The binder covers a stretch of exposed strands on its target, a bacteriophage protein, along with the neighbouring loops and both ends of the chain. All structures here are computer models, and every effect on binding is predicted from them rather than measured.

Target: MTTKASTGLRNHMLATGSLKATLDGGFLELYGCPEVSIPATADAALDPAVHKLLARIYSDGTSAGLTLSATAADGFIEKLSTQTWTGTVIESGTVRFFRFVGASDAGGLSITLPRLQGTVARAGADLNITSVDLAVGAPQAVNFFSIALPAF

Starting minibinder, 94 residues: GPSNVSDLSPDEAQDFLEDLLFSEYERALNSSLYVSGNVLDIVKELHEKHGKPGLEKEVVEMFREFRRELARGGLDILRLFRRFVRRFFPFRRQ

This is the structural model for those sequences.
């Protein structure tokens, strides 16, 4: 599985602005579902009966948007080092994927909203976490988060 | 396998670390854009549980060197893998 950029994100990056300018102020959302139900594209609508929001990640743990670093190096941009990206688990489950979304994104079908979608696992995923089994009420952190455009 | 990285045996931890690092390498080679999330946090946890003591700060810096090599196309990445694992972990398999 590869990282998926929504049509809105790809078009914005091609014609309007940077990946950072488009994603800053948004949030990471962690979702549980059966593995076969991970959306094939970031444009796809989420189904609340299947895709369970387990946690939303903020720069203050509760409400503030996330910020990527002011500069990029070696084709990487990353979590702003002064921020602490955390949230509280709101439903227990096994996390399978994330979406990085704008503040007003309700998760419907969209070709205009900027989204970045990736897999979550203990290893071999876009976002790797030490335990994928999340428990309601527990804190969840994302301490390192980089987005890369490889040199190849 | 285990549901938590901290529950791994030493042999399982070695396999997990090698899979984690090779996955980062493969994704860099096969993608035009990719996310690399929390890998360093997992490497630090594995080092805390299974690593050689007294090298915690050096693990972070060596992992950042690993990531810089990935960004440059990874020509020496397998050598860096082996050096990283050998320097920071007492695993018996070579």
């Amino acid at each position: 599985m590869t990282t998926k950029a929504s049509t809105g994100l790809r078009n914005h990056m091609l014609a309007t602005g940077s990946l950072k300018a488009t994603l800053d102020g948004g949030f990471l959302e962690l979702y549980g579902c059966p593995e076969v139900s991970i959306p094939a594209t970031a444009d796809a609508a989420l189904d609340p009966a299947v895709h369970k929001l387990l946690a939303r990640i903020y720069s203050d743990g509760t409400s503030a948007g996330l910020t990527l670093s002011a500069t990029a190096a070696d084709g990487f941009i990353e979590k702003l080092s002064t921020q602490t990206w955390t949230g509280t688990v709101i439903e227990s489950g096994t996390v399978r994927f994330f979406r990085f979304v704008g503040a007003s994104d309700a998760g419907g079908l969209s070709i205009t909203l900027p989204r970045l979608q990736g897999t979550v696992a203990r290893a071999g995923a876009d976002l790797n976490i030490t335990s994928v089994d999340l428990a309601v009420g527990a804190p969840q952190a994302v301490n390192f988060f980089s987005i890369a455009l490889p040199a190849f | 396998g285990p549901s938590n990285v901290s529950d791994l045996s030493p042999d399982e931890a070695q396999d997990f670390l090698e899979d984690l690092l090779f996955s980062e390498y493969e994704r860099a080679l096969n993608s035009s854009l990719y996310v690399s999330g929390n890998v360093l946090d997992i490497v630090k946890e594995l080092h805390e549980k299974h690593g050689k003591p007294g090298l915690e700060k050096e693990v972070v810096e060596m992992f950042r060197e690993f990531r810089r090599e990935l960004a440059r196309g990874g020509l020496d990445i397998l050598r860096l893998f082996r050096r990283f694992v050998r320097r920071f972990f007492p695993f018996r398999r070579q």

The binder's short strand, Tyr34 to Gly37, forms backbone hydrogen bonds with target Ser146 and Ala148 on one side and Asp126 and Asn128 on the other. Its first helix reaches the target loop around Ala123, its second meets target Phe144, and its third lies against target Phe76.

Q: Binder Val5, in the opening loop, has no steady partner, while Leu40, in the second helix, rests on target Phe144. Does V5L + L40I leave binding unchanged?

A: Yes, predicted binding is about the same, and the start remains the running best. Leu5 reaches target Arg122 and Ile40 stays on Phe144. Both replacements preserve hydrophobic character, which may be why little changes.

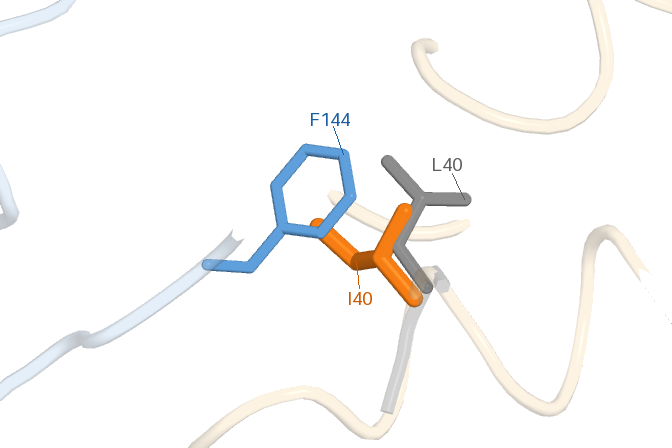
L40I beside target Phe144, with the old side chain gray, the new one orange and the target blue. Only one of the repeated predictions is pictured each time, with dashes for its possible hydrogen bonds; a bond that most other predictions lack is treated as absent in the text.

Q: Binder Ala71, in the third helix, touches target Asp74 and Phe76. Will the target be bound less tightly after A71V?

A: No, far more tightly in the prediction, and this mutant becomes the running best. Val71 keeps Phe76, leaves Asp74 and forms a backbone hydrogen bond with target Ala151. Elsewhere, binder Arg27 gains a hydrogen bond to target Ala125. A little more nonpolar bulk probably seats the helix better.

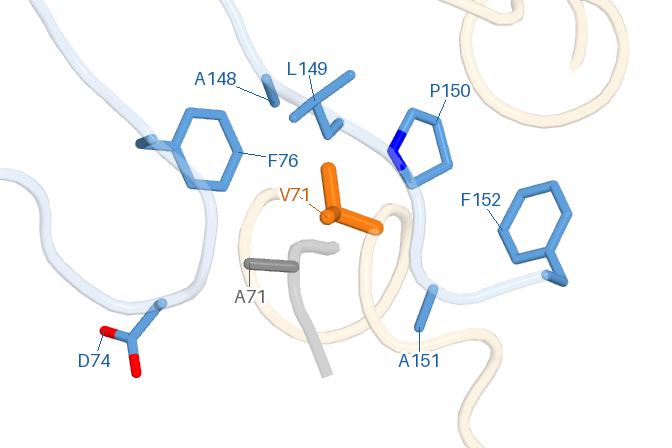
A71V among target Asp74, Phe76, Pro150 and Ala151.

Q: Binder Leu33, in the loop before the strand, lies against target Ile147 and Leu149, its backbone bonding to Thr3. Binder Leu70, in the third helix, grazes target Phe152. Is L33M + L70E worth pursuing for binding?

A: No, it is predicted to bind far worse. The binder cannot be placed reliably, so its new contacts are unknown. Flexible methionine might fit poorly, or glutamate might put charge in a nonpolar spot; the pair cannot separate these possibilities.

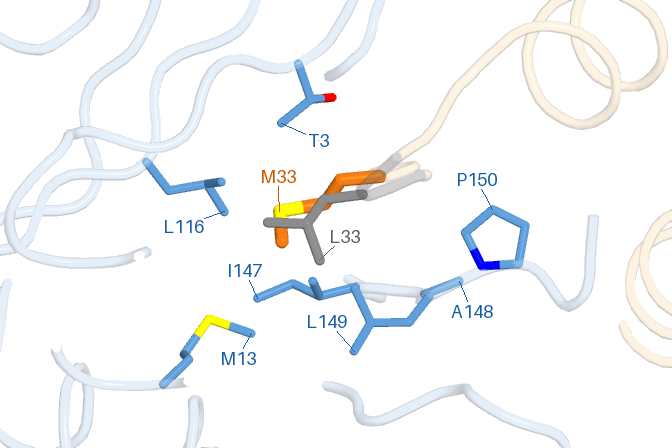
L33M with target Thr3, Ile147 and Leu149.

Q: Binder Glu24, in the first helix, only brushes target Ala125, as Leu70 does target Phe152. What's the verdict on E24R + L70V?

A: Unfavourable, with much weaker predicted binding. Arg24 bonds to the Ala125 backbone and Val70 still skims Phe152, while binder Arg27 trades its Ala125 hydrogen bond for bonds to target Met1 and Gly124. The new arginine may displace Arg27, though both mutants lacking Leu70 fare badly, so that loss may matter too.

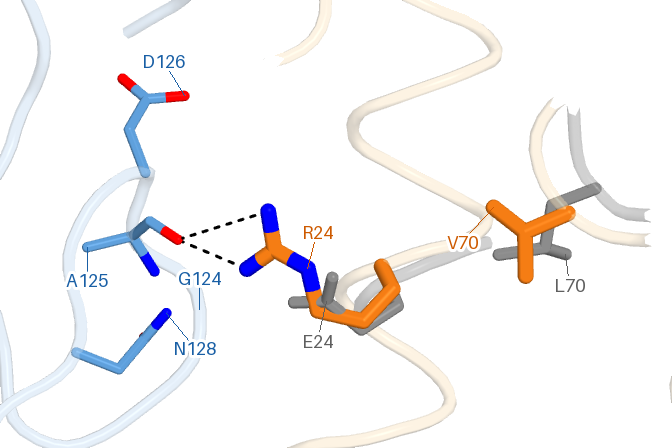
E24R + L70V, with target Gly124, Ala125, Asp126 and Asn128.

Q: Binder Arg64, in the third helix, has no lasting contact with the target. What's the call on R64Y: keep, cut, or indifferent?

A: Indifferent; computed binding is essentially flat, so Arg64 stays. Tyr64 lightly touches target Glu78 and Phe144, probably too little to bury its ring. Binder Arg67 gains a salt bridge to Glu78, without evident net benefit.

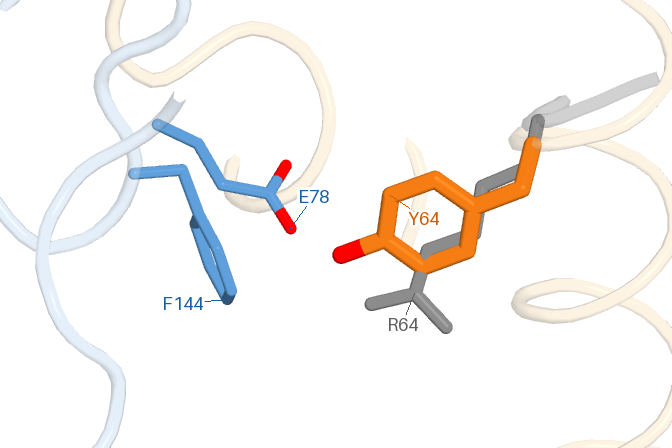
R64Y near target Glu78 and Phe144.

Q: Neither binder Glu45, in the second helix, nor Leu80, in the fourth, holds steadily to the target. Does E45K + L80F leave binding unchanged?

A: No, predicted binding goes up, and both replacements join the running best. Lys45 meets target Thr130, while Phe80 stays off the interface. Binder Val5 also settles onto target Arg122 and Thr130, pairing backbones with the latter. Anchoring that loop may explain the gain, but neither replacement can be credited alone.

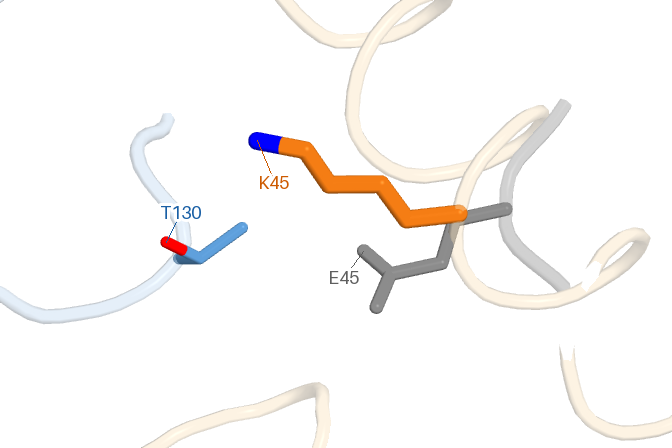
E45K beside target Thr130.

Q: Binder Arg27, in the first helix, lies along target Gly124 and Ala125, bonds to the latter's backbone and forms a salt bridge with Asp126. Binder Gly73, in a loop, just reaches target Phe152. Will the target be held less tightly after R27E + G73K?

A: Yes, far less tightly, by prediction. Lys73 leans on Phe152, but Glu27 puts a negative charge close to Asp126. Turning attraction into repulsion is the likely cost, although it is not tested alone.

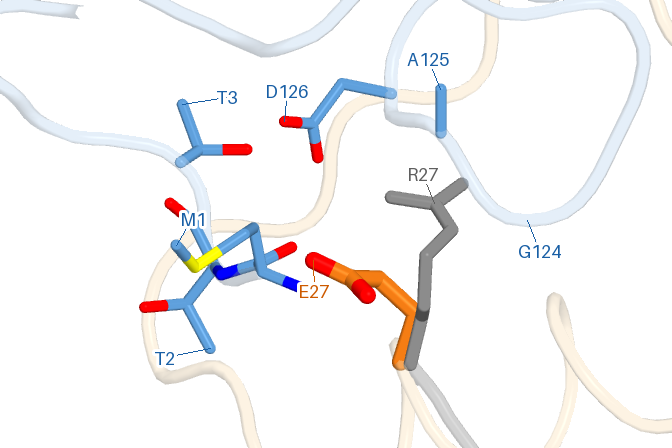
R27E with target Gly124, Ala125 and Asp126.

Q: Binder Ser3, in the opening loop, hydrogen-bonds through its backbone to target Arg122. Is S3E worth pursuing?

A: No, it is expected to bind worse. Glu3 makes only glancing contact with target Thr130, and binder Val5 loses its hold on Arg122 and Thr130. The longer, charged side chain seems to unseat the loop.

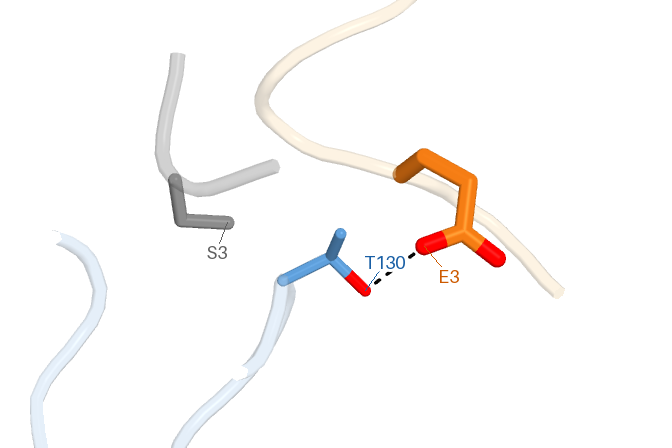
S3E near target Thr130, with the old binder laid onto the new pose.

Q: Binder Val71 now nestles against target Phe76 and Pro150, retaining its backbone bond to Ala151. What's the verdict on reverting it with V71A?

A: Unfavourable: modelled binding weakens. Ala71 touches target Asp74 and Phe76 but loses Pro150 and Ala151. A lone methyl group is probably too small to span Phe76 and Pro150.

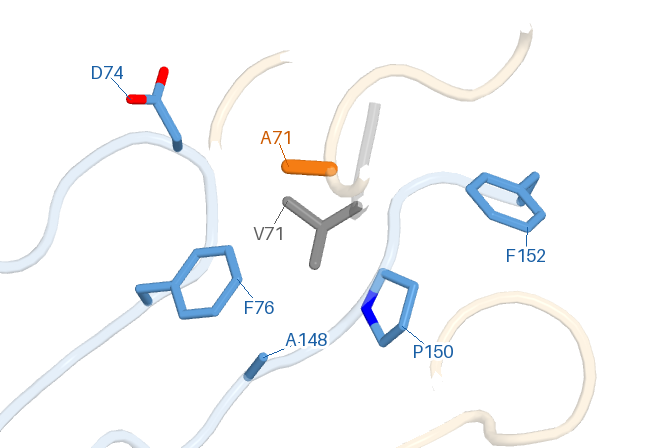
V71A among target Asp74, Phe76 and Pro150.

Q: Binder Ser32, in the loop before the strand, skims target Ala148, Leu149 and Pro150. Binder Lys44, in the second helix, rests on target Phe144. Is S32D + K44M one to keep, one to cut, or a matter of indifference?

A: Keep; predicted binding improves, making this the running best. Asp32 skims the same residues and Met44 stays on Phe144, so the contacts do not explain the gain. Methionine may suit the aromatic surface better than lysine, but either replacement could be responsible.

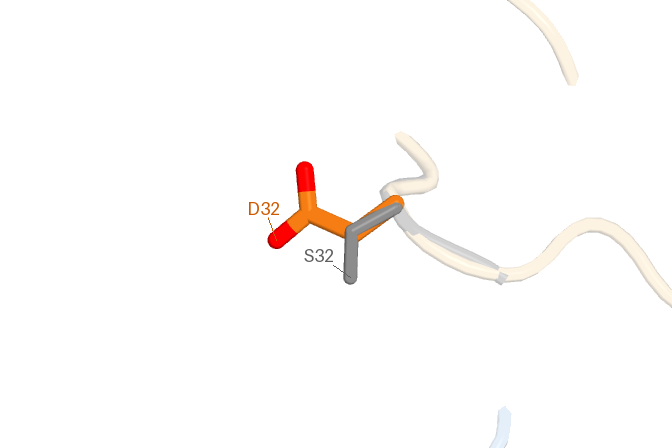
S32D, with no target residue close enough to be drawn.

Q: Binder Asn4, in the opening loop, sits against target Thr130 and Ser131. Does N4S leave binding unchanged?

A: No, computed binding goes down. Ser4 only brushes target Arg122 and Thr130, and binder Ser3 loses its backbone bond to Arg122. The shorter side chain may give the loop too little support.

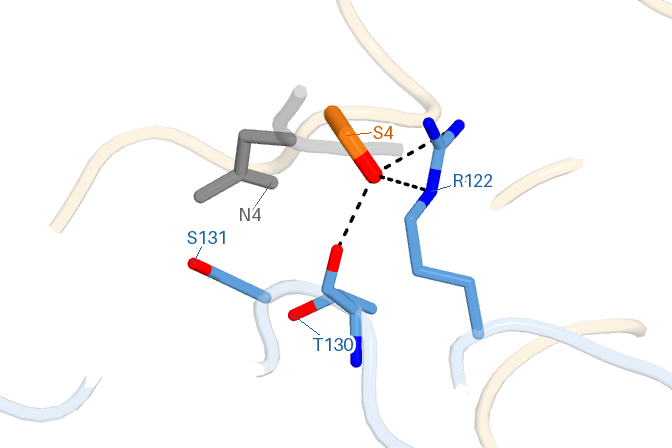
N4S with target Arg122, Thr130 and Ser131.

Q: Binder Leu29, in the first helix, contacts target Phe152, while Val71 engages target Phe76, Pro150 and Ala151. Will the target be bound less tightly after L29R + V71A?

A: Yes, less tightly in the model. Arg29 still meets Phe152, and Ala71 keeps Phe76 and the Ala151 bond but misses Pro150. Since V71A was unfavourable alone, it could account for the decline, leaving the effect of Arg29 uncertain.

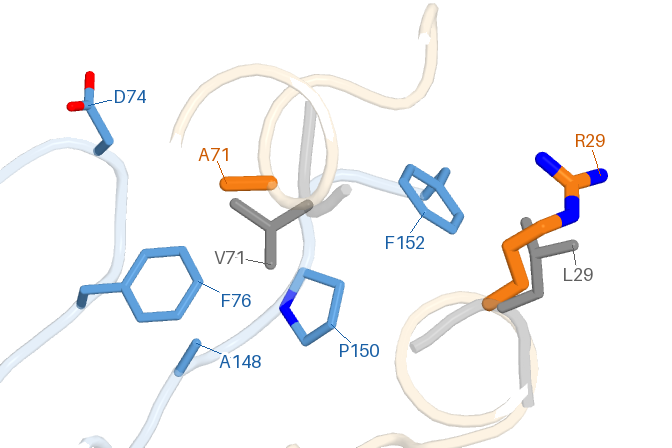
L29R + V71A, with target Phe76, Pro150 and Phe152.

Q: Binder Gln14, in the first helix, has no regular target partner, whereas Val71 has Phe76, Pro150 and Ala151. Is Q14F + V71A worth pursuing for binding?

A: No, its predicted binding is worse. Phe14 finds no partner either, and Ala71 again loses Pro150 while keeping the other two. This suggests that valine's packing matters beyond the backbone bond.

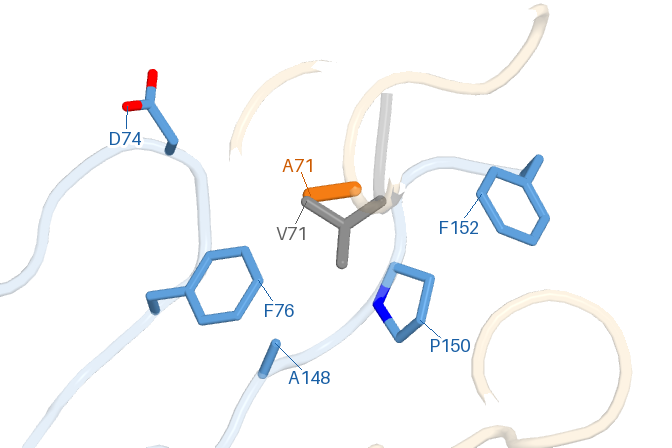
V71A near target Phe76, Ala148 and Pro150.

Q: Binder Val71 can also give way to something larger in its place against target Phe76, Pro150 and Ala151. What's the verdict on V71Y?

A: Unfavourable, with weaker binding expected. Tyr71 lies on target Phe76 and Ala148 and hydrogen-bonds to Ser146, but gives up Pro150 and Ala151. With alanine also falling short, the site appears to prefer an intermediate size.

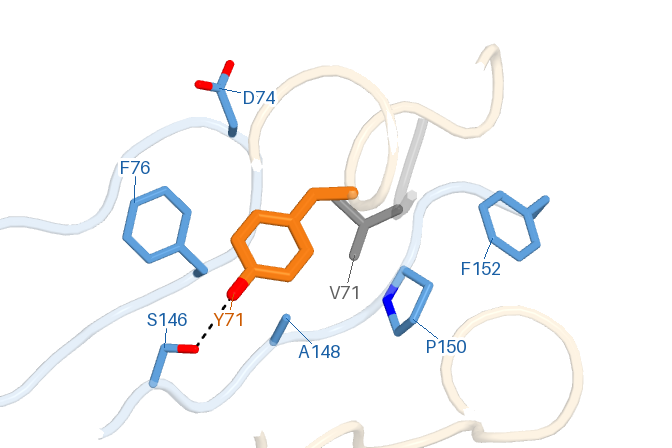
V71Y among target Phe76, Ser146, Ala148 and Pro150.

Q: Binder Asp19, in the first helix, grazes target Ala123. Binder Asn38, just after the strand, touches target Leu127 and Val142 and hydrogen-bonds to the backbones of Ala141, Asn143 and Phe144. Your call on D19S + N38M: keep, cut, or indifferent?

A: Cut; predicted binding worsens sharply. Ser19 has no steady contact. Met38 keeps the packing and a backbone-to-backbone bond with Phe144, but the side-chain hydrogen bonds vanish. Losing the amide probably leaves target backbone groups unsatisfied, though D19S may contribute.

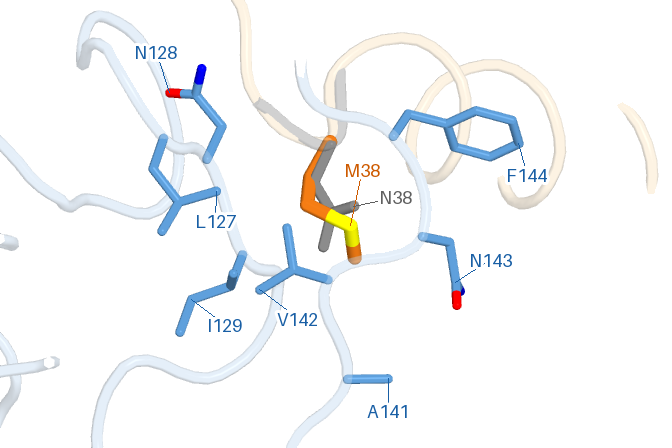
N38M with target Leu127, Ala141, Val142, Asn143 and Phe144.

The best design overall carries S32D + K44M + E45K + A71V + L80F. It is predicted to bind far better than the start, with a confidently modelled interface.

Its sequence: GPSNVSDLSPDEAQDFLEDLLFSEYERALNSDLYVSGNVLDIVMKLHEKHGKPGLEKEVVEMFREFRRELVRGGLDILRFFRRFVRRFFPFRRQ

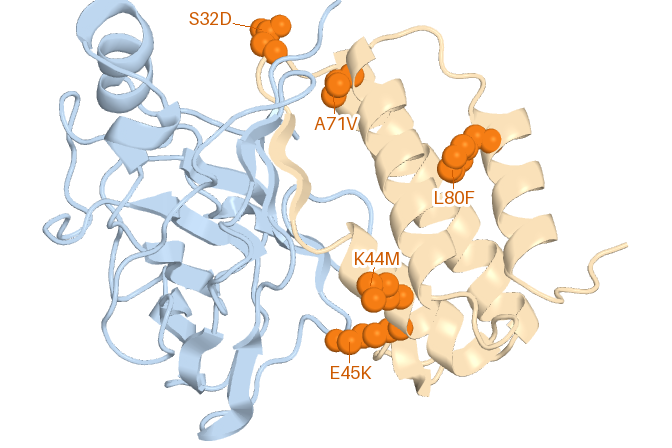
The whole final complex, with the target pale blue, the binder pale orange and the side chains that differ from the start as orange spheres.

Against this target, the predictions favor a binder strand at positions 34 to 37 that pairs with target backbone on both sides, with hydrophobic support from Leu33, Tyr34 and Val35. Around it they favor a compact, branched nonpolar residue at 71 against target Phe76 and Pro150, the best-supported preference here. Paired replacements point, less directly, to arginine at 27 facing target Asp126 and an amide at 38 for the target backbone around Asn143.

The predictions also favor an opening loop held against target Arg122, Thr130 and Ser131 by binder Ser3, Asn4 and a nonpolar residue at 5. Binder Leu40 and Met44 cover target Phe144 and binder Lys45 meets Thr130, though Met44 is supported only together with Asp32, and Lys45 only together with Phe80.

The binder changes to avoid are alanine or tyrosine at 71, glutamate at 3 and serine at 4. On the evidence of pairs, it also seems best to avoid a negative charge at 27, methionine at 38 and the loss of Leu70.